# Antibody variants against a DUF3846 domain-containing protein

The target is a bacterial DUF3846 domain-containing protein.

Target sequence: MKVIYIEGNDSEPVVKDIKGDLAELQSLVGGYIQVIYYHDVAIVCNEDGKFLELKPNRLIIDRDRNLYDIICGPMLVTSQIEDGSLTEEQIEKWKYVFS

Starting antibody Fv, with heavy chain (HC) and light chain (LC) each numbered sequentially: VH: QVQLVQSGAEVKKPGASVKVSCKASGYTFTNDPMHWVRQAPGQGLEWMGNIKANNGDTNYAEKFKNRVTMTRDTSISTAYMELSRLRSDDTAVYYCARFRSSRGGTYWGQGTLVTVSS VL: DIVMTQSPLSLPVTPGEPASISCRSSQNNPYLQLLAVFEWYLQKPGQSPQLLIYKVSNRASGVPDRFSGSGSGTDFTLKISRVEAEDVGVYYCFQYLLYNVTFGQGTKVEIK

Backbone model:
Amino acid sequence: MKVIYIEGNDSEPVVKDIKGDLAELQSLVGGYIQVIYYHDVAIVCNEDGKFLELKPNRLIIDRDRNLYDIICGPMLVTSQIEDGSLTEEQIEKWKYVFS
Amino acid sequence: QVQLVQSGAEVKKPGASVKVSCKASGYTFTNDPMHWVRQAPGQGLEWMGNIKANNGDTNYAEKFKNRVTMTRDTSISTAYMELSRLRSDDTAVYYCARFRSSRGGTYWGQGTLVTVSS
Amino acid sequence: DIVMTQSPLSLPVTPGEPASISCRSSQNNPYLQLLAVFEWYLQKPGQSPQLLIYKVSNRASGVPDRFSGSGSGTDFTLKISRVEAEDVGVYYCFQYLLYNVTFGQGTKVEIK
């Protein structure tokens, strides 16, 4: 499946082709995962990133355009469709949004 | 299956020190900070600080910064809290804890009563 | 330093009635507060504290659905829809922020 990987705050978004099984997702984020649904994507990140004191990566804005959350540590941007693979349109949009 | 097992109760005189141990099992000890929290009789929970088990880095609450030392021994998955220059208001139950907001869970030790009496 | 302020500090309840406990963080910077982790703990008489609610609103394993958490920013609420005798104890709110843990003062829930 095609996803966007963002290692840290100073990293550019990178398109990766991954298997997307739980073990790989957990390895990429460095622990158990949480999923944050955001517009047409699902953001995968460490569910304990704040307790583990992982570095802040990206801000999340809610539908009222207020600051909603901070993702800490490495993160993946995946699609909300069946296999989680991003379309080319989603890749272009979300690489720009998280640039 | 995660367990945090603490050393037994202690009675100390003012001016002494106490060292409480916390042995972890059921998870990889070096993955998580170990926290120490105390509770005086009839009082609330008071955080004392933590130690990062992987590297030994510590963060102490300001109230305890000059009297507390936290250490760990990764070979036996054990964390330690030492409180020096004890006073009667240090009489409390001392807990170790691992905090998580995940399926890995939050766990507390059984508590260690430290009584400081003149 | 951050202070977590709970209200009420004492909550006598009749079994079957609802109960509500509030907690407020003194951290007024909304950006820094996004880094916080917020939880509720219950300490039953003679026991270690036990996690009740994590990430503001998620029930820990084995916690009955009569417990619910809500809130955002600096203001948080724990609700019990119908208090039962087994719910007695001291409820603590908890915030983890910038390497530090802060507990609220505790709310003693007891049957009247």
């Amino acid at each position: 499946m095609k996803v966007i990987y963002i290692e840290g705050n100073d990293s550019e978004p990178v398109v990766k082709d991954i298997k997307g099984d739980l073990a790989e997702l957990q390895s990429l984020v460095g622990g158990y995962i949480q999923v944050i649904y955001y517009h047409d994507v699902a953001i995968v990140c460490n569910e304990d990133g704040k307790f583990l004191e992982l570095k802040p990566n990206r801000l999340i804005i809610d539908r009222d355009r207020n600051l909603y959350d901070i993702i800490c540590g490495p993160m993946l941007v995946t699609s909300q469709i069946e296999d989680g693979s991003l379309t080319e349109e989603q890749i272009e949009k979300w690489k720009y949004v998280f640039s | 299956q995660v367990q945090l097992v603490q050393s037994g109760a202690e009675v100390k005189k003012p001016g002494a020190s106490v060292k409480v141990s916390c042995k972890a099992s059921g998870y990889t000890f070096t993955n998580d900070p170990m926290h120490w929290v105390r509770q005086a009789p009839g009082q609330g929970l008071e955080w004392m600080g933590n130690i990062k088990a992987n590297n030994g880095d510590t963060n102490y609450a300001e109230k305890f910064k000059n009297r507390v030392t936290m250490t760990r021994d990764t070979s036996i998955s054990t964390a330690y809290m030492e409180l020096s220059r004890l006073r009667s208001d240090d009489t409390a139950v001392y807990y170790c804890a691992r905090f998580r907001s995940s399926r890995g869970g939050t766990y507390w030790g059984q508590g260690t009563l430290v009584t400081v009496s003149s | 330093d951050i202070v977590m302020t709970q209200s009420p500090l004492s909550l006598p309840v009749t079994p079957g009635e609802p109960a509500s406990i509030s907690c407020r963080s003194s951290q007024n910077n909304p950006y820094l507060q996004l880094l916080a982790v917020f939880e509720w703990y219950l300490q039953k008489p003679g026991q270690s504290p036990q996690l009740l609610i994590y990430k503001v609103s998620n029930r820990a394993s084995g916690v009955p659905d009569r417990f619910s958490g809500s809130g955002s920013g600096t203001d948080f609420t724990l609700k019990i829809s119908r208090v039962e005798a087994e719910d007695v104890g001291v409820y603590y709110c908890f915030q983890y922020l910038l390497y530090n843990v802060t507990f609220g003062q505790g709310t003693k829930v007891e049957i009247k």

All structures here are predicted, and the binding outcomes are computed from them rather than measured.

## CDR-H3 and the target's E47–D48 loop

The first variant combines HC P33N and HC R100G. HC P33 only grazes target F51, while HC R100 packs against target D48 and forms a salt bridge with it. Built from the starting design, the variant is predicted to be the stronger binder, and it becomes the parent sequence for the next mutations.

Both new residues touch the target only lightly, and HC K52 loses its salt bridge to target E53. However, LC Y96 gains a hydrogen bond to the backbone of target F51, and the backbone of LC Y99 gains one to target E53. The benefit may be indirect, coming from a shift in how the loops sit.

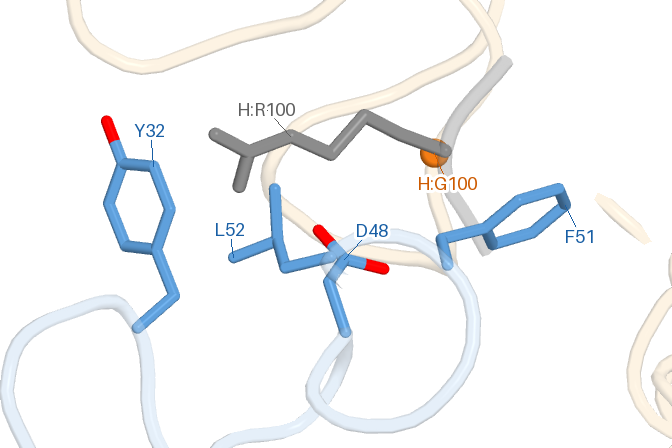
HC R100G near target Y32, D48, F51 and L52, with the old side chain in gray, the new one in orange and target residues in blue. Here and below, any dashes link polar atoms that lie close in one sampled model; the text counts only contacts that most of the models share.

HC S102D replaces a serine that hydrogen-bonds to target E47. Compared with the parent sequence, predicted binding is worse. The aspartate makes no lasting contact, and HC S101 loses its bond to the backbone of target E47, although the HC K52 salt bridge returns. A carboxylate is probably a poor substitute for a hydroxyl beside this acidic loop.

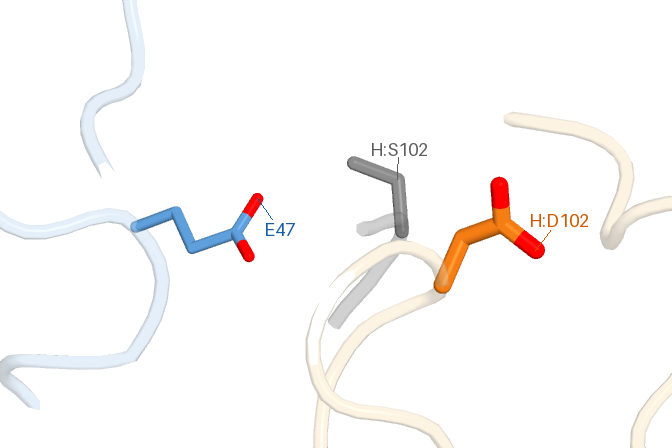
HC S102D beside target E47.

HC G100K and LC A36E alter residues at the fringe of the interface, the glycine brushing target D48 and F51, the alanine target K50. The pair is predicted to lower affinity sharply. No reliable bound arrangement emerges, so neither mutation can be singled out. Placing opposite charges near target D48 and K50 is evidently not enough.

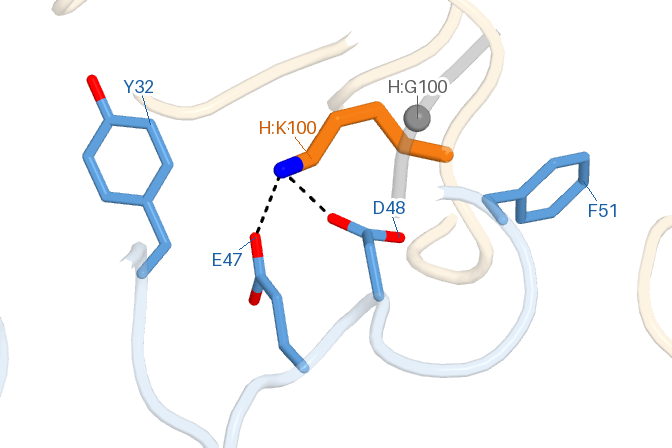
HC G100K near target Y32, E47, D48 and F51.

## Contacts with target I70, E47 and F51

LC L35D changes a CDR-L1 leucine that packs against target I70. If tested, it is expected to fall far behind the parent sequence. The model no longer places the antibody with confidence. The likely reason is that aspartate removes a hydrophobic contact and brings a charge that is costly to bury against isoleucine.

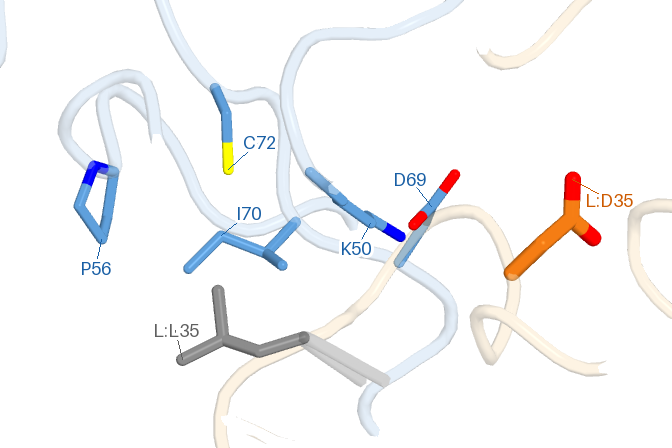
LC L35D, overlaid on the parent's pose, near target K50, P56, D69, I70 and C72.

The next variant carries HC K52G and HC S102I. In the parent sequence, HC K52 has no persistent target contact, and HC S102 bonds to target E47. This variant is modelled as a much weaker binder, and its position on the target is uncertain. Isoleucine cannot supply the serine's hydrogen bond, and glycine may loosen CDR-H2; either could contribute.

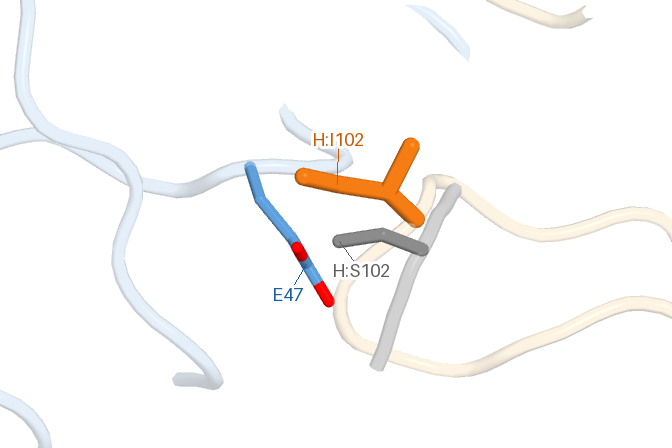
HC S102I, overlaid on the parent's pose, beside target E47.

HC N33P restores the original proline where asparagine lightly touches target F51. Predicted binding is far worse than for the parent sequence, with no dependable pose. This reversal shows that HC N33 matters, at least while HC 100 is glycine. Its slight contact does not explain so large an effect, which may involve loop shape.

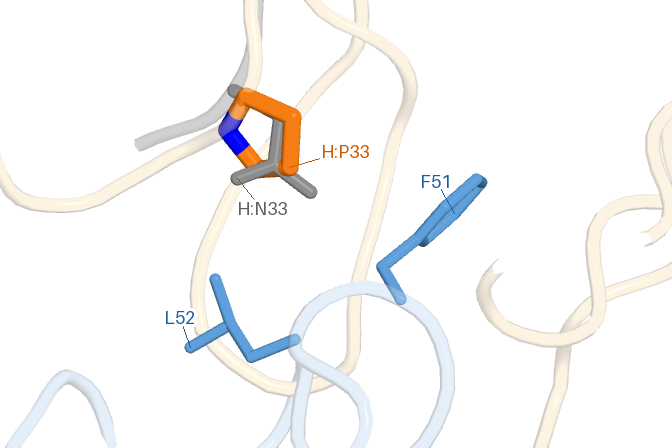
HC N33P, overlaid on the parent's pose, near target F51 and L52.

## Target F51 and the neighboring hydrophobic strands

HC S101Y replaces a serine that hydrogen-bonds to target D48 and to the backbone of target E47. The mutation is predicted to enhance affinity, and it joins the parent sequence.

The tyrosine packs against target E47 and F51 while keeping the backbone bond to target D48. Nearby, HC R98 gains a salt bridge to target D48, and HC S102 gains a backbone bond to that residue and packs against target Y32. LC V37 and LC E39 lose their packing on target K50 and F51, respectively. The ring probably covers surface that serine could not reach, without disturbing the backbone anchor.

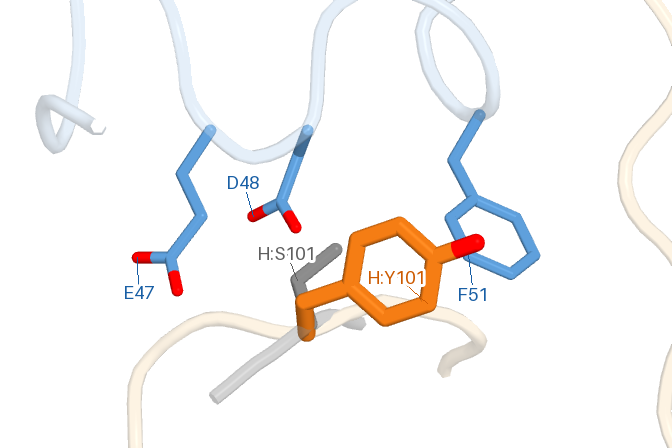
HC S101Y near target E47, D48 and F51.

HC F99I and LC L34M exchange one hydrophobic residue for another. HC F99 rests on target F51; LC L34 lies against target L67, D69 and I70, with its backbone bonded to target K50. The variant is expected to finish well behind the parent sequence. No trustworthy complex is available to separate the mutations, but the result suggests that shape matters as well as hydrophobicity at one or both sites.

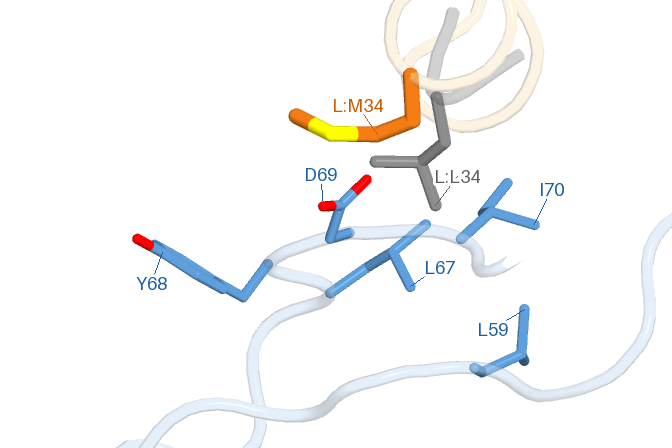
LC L34M near target L59, L67, Y68, D69 and I70.

HC G100P is paired with LC Y31W. The glycine skims target D48 and F51, and the tyrosine packs against target L59 and I70. The resulting antibody is predicted to be much the weaker binder, without a well-defined pose. Proline could constrain CDR-H3 unfavorably, or tryptophan could be too large for the tyrosine's site.

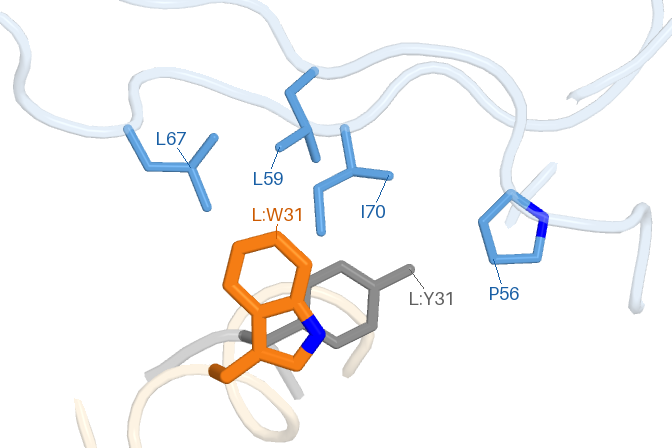
LC Y31W near target P56, L59, L67 and I70.

LC F94L and LC Y96N replace aromatic residues in CDR-L3. Both pack against target F51, and LC Y96 also bonds to its backbone and packs against target E53. Against the parent sequence, the computed outcome is far worse. The binding mode becomes uncertain, plausibly because smaller side chains leave target F51 poorly enclosed.

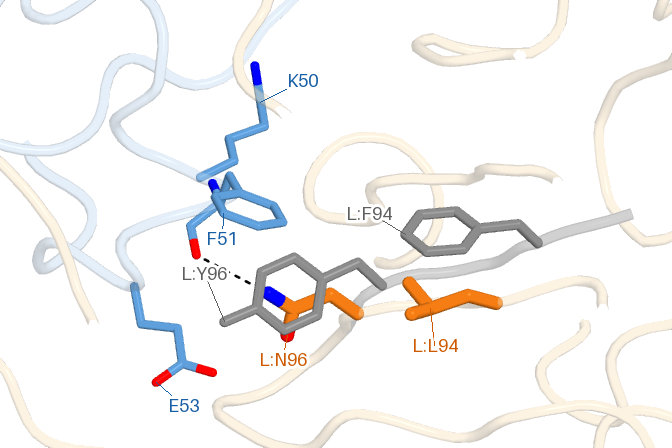
LC Y96N and LC F94L near target K50, F51 and E53.

HC N33K and LC L98I follow. In the current parent sequence, HC N33 hydrogen-bonds to the backbone of target F51, while LC L98 barely reaches target E53. Together the mutations are predicted to reduce affinity greatly, and the antibody finds no convincing placement. Lysine may fit poorly in the asparagine's space, though the LC mutation cannot be excluded.

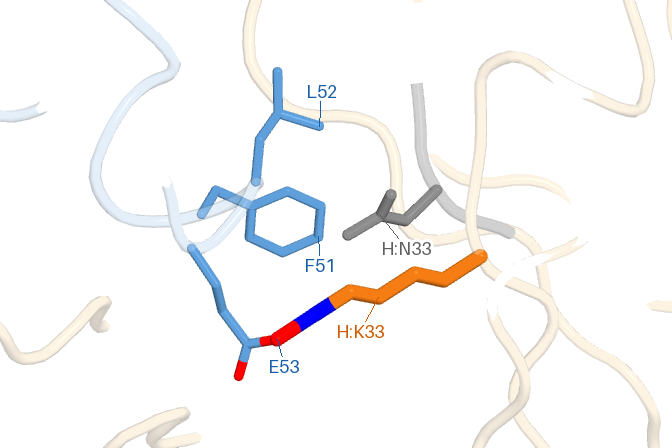
HC N33K near target F51, L52 and E53.

## CDR-H3 between target Y32 and D48

HC R98Y and HC R103F turn arginines into aromatic residues. HC R98 forms a salt bridge with target D48, and HC R103 packs against target Y32. In a test, the variant would be expected to trail the parent sequence badly. Its pose is unresolved. Rigid rings at these positions may distort CDR-H3, but there are no dependable contacts to check this against.

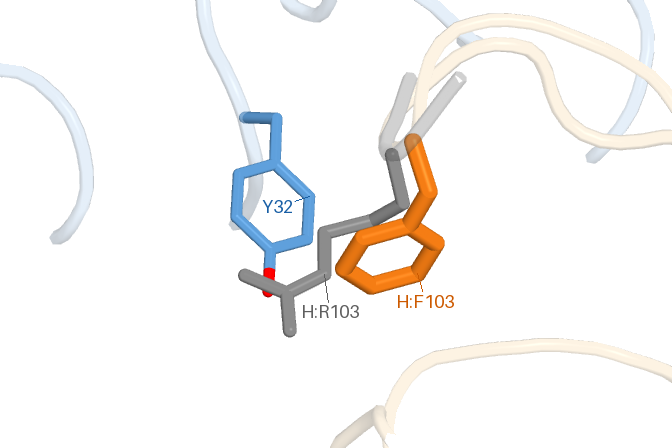
HC R103F, overlaid on the parent's pose, beside target Y32.

HC N33V and HC Y101L introduce aliphatic side chains. The asparagine bonds to the backbone of target F51, and the tyrosine covers target E47 and F51. This variant is predicted to bind far more weakly than the parent sequence. Valine only brushes target F51 and L52, and leucine retains just the backbone bond to target D48. The loss of the tyrosine's packing is a plausible cause, though the two mutations are not separated.

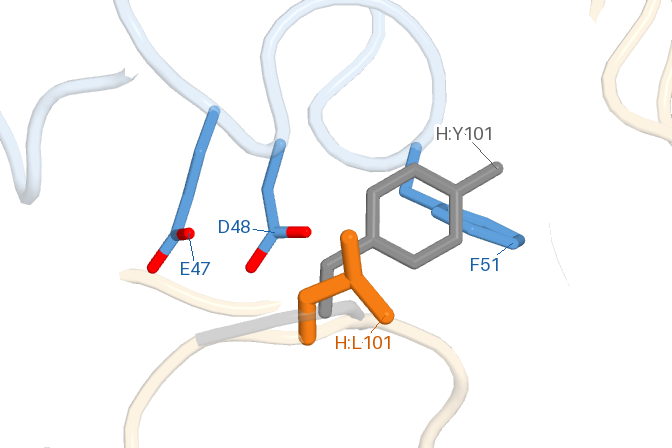
HC Y101L near target E47, D48 and F51.

HC G100R and HC R103A shift an arginine along the loop. HC G100 has only glancing contact with target D48 and F51, while HC R103 lies against target Y32. Predicted binding is better, and both mutations enter the parent sequence.

The restored HC R100 packs against target D48 and L52 and takes over the D48 salt bridge from HC R98. Alanine still reaches target Y32, so that contact needs no long side chain. HC Y101 gains packing on target D48, LC K55 gains a salt bridge to target E47, and HC D32 no longer sits close to the like charge of target D48. HC N33 loses its hydrogen bond. Better charge pairing probably outweighs that loss, and the first variant's gain need not have come from removing HC R100.

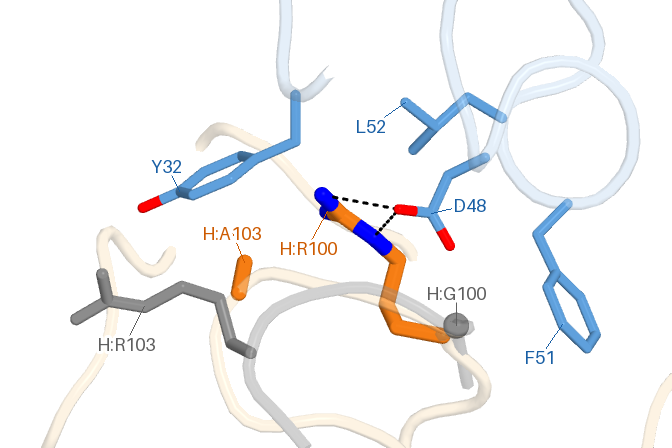
HC G100R and HC R103A near target Y32, D48, F51 and L52.

## CDR-L3 and CDR-H3 around target F51

LC Y96F and LC Y99G both alter tyrosines that pack against and hydrogen-bond to target E53. LC Y96 also packs on target F51 and bonds to its backbone. The pair is computed to be affinity-enhancing and is carried forward.

Phenylalanine gives up the hydrogen bonds but packs against target K50, F51 and E53, and LC V37 regains target K50. The glycine scarcely touches target E53. At LC 96 the ring appears to matter more than the hydroxyl, consistent with the earlier asparagine variant, although either mutation could account for the gain.

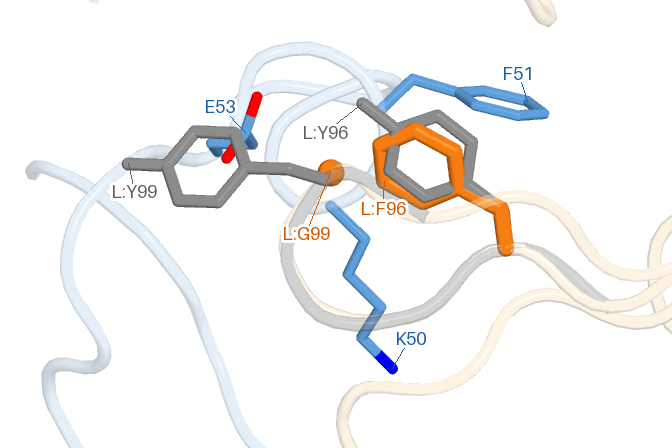
LC Y96F and LC Y99G near target K50, F51 and E53.

HC F99T is combined with HC Y101F. Both original rings contact target F51, and the tyrosine also lies against target E47 and D48. The variant is expected to come out far behind the parent sequence. Threonine makes no stable contact. The new phenylalanine keeps target F51 and the backbone bond to target D48 but loses its packing on the acidic pair, and the LC K55 salt bridge disappears. Losing either the HC 99 ring or the HC 101 hydroxyl could be responsible.

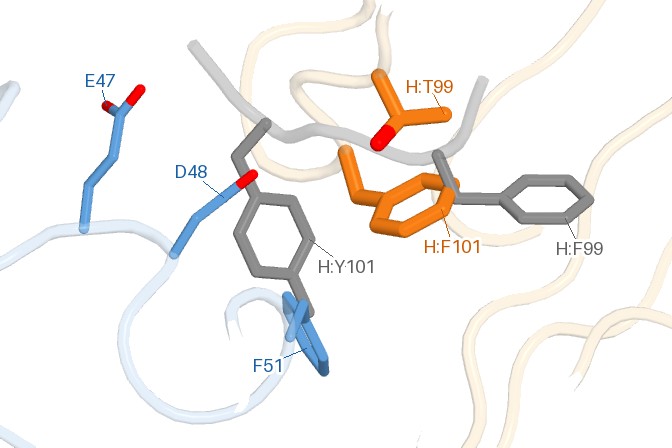
HC Y101F and HC F99T near target E47, D48 and F51.

HC S102E and LC A36L enlarge small residues. The serine packs against target Y32 and bonds to target D48 through both backbone and side chain; the alanine grazes target K50. The variant is modelled as a far weaker binder than the parent sequence. Glutamate keeps the packing and backbone bond, but loses the side-chain bond and sits close to the negative charge of target E47. The leucine finds no steady partner. Repulsion is a likely contributor, in keeping with HC S102D.

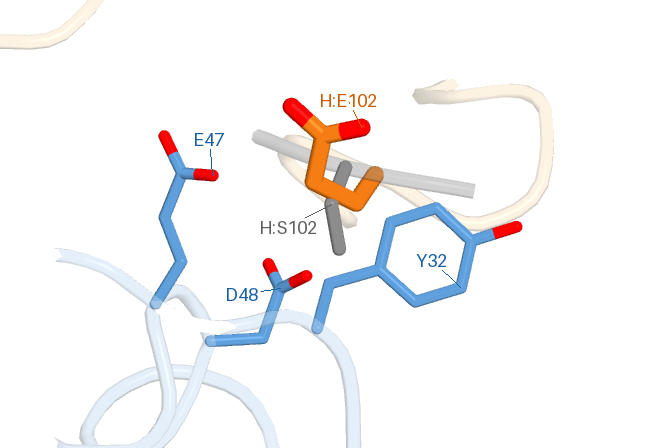
HC S102E near target Y32, E47 and D48.

## The interface as a whole

The best design carries HC P33N, HC S101Y, HC R103A, LC Y96F and LC Y99G, with HC 100 back to arginine. Its interface is confidently modelled, and it is predicted to bind far better than the starting design.

Final sequence: VH: QVQLVQSGAEVKKPGASVKVSCKASGYTFTNDNMHWVRQAPGQGLEWMGNIKANNGDTNYAEKFKNRVTMTRDTSISTAYMELSRLRSDDTAVYYCARFRYSAGGTYWGQGTLVTVSS VL: DIVMTQSPLSLPVTPGEPASISCRSSQNNPYLQLLAVFEWYLQKPGQSPQLLIYKVSNRASGVPDRFSGSGSGTDFTLKISRVEAEDVGVYYCFQFLLGNVTFGQGTKVEIK

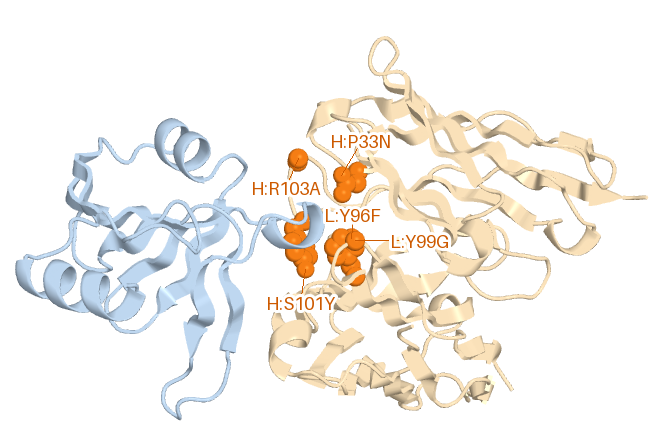
The final complex, with the target in pale blue, the antibody in pale orange and side chains that differ from the start as orange spheres.

The predictions favor an aromatic enclosure for target F51, formed by HC F99, HC Y101, LC F94 and LC F96. Every variant that removes one of these rings is predicted to bind much more weakly, though always with a second mutation present. They also favor keeping LC Y31, LC L34 and LC L35 against the hydrophobic surface of target L59, L67 and I70.

At the target's acidic residues, the models favor well-placed positive charges and hydrogen-bond donors: HC R100 and the small, neutral HC S102 at target D48, LC K55 at target E47, and HC K52 at target E53. Asparagine is the preferred residue among those tried at HC 33, while small residues suffice at HC 103 and LC 99.

The clearest choices to avoid, by these predictions, are an acidic side chain at HC 102 or LC 35, and proline at HC 33 when HC 100 is glycine.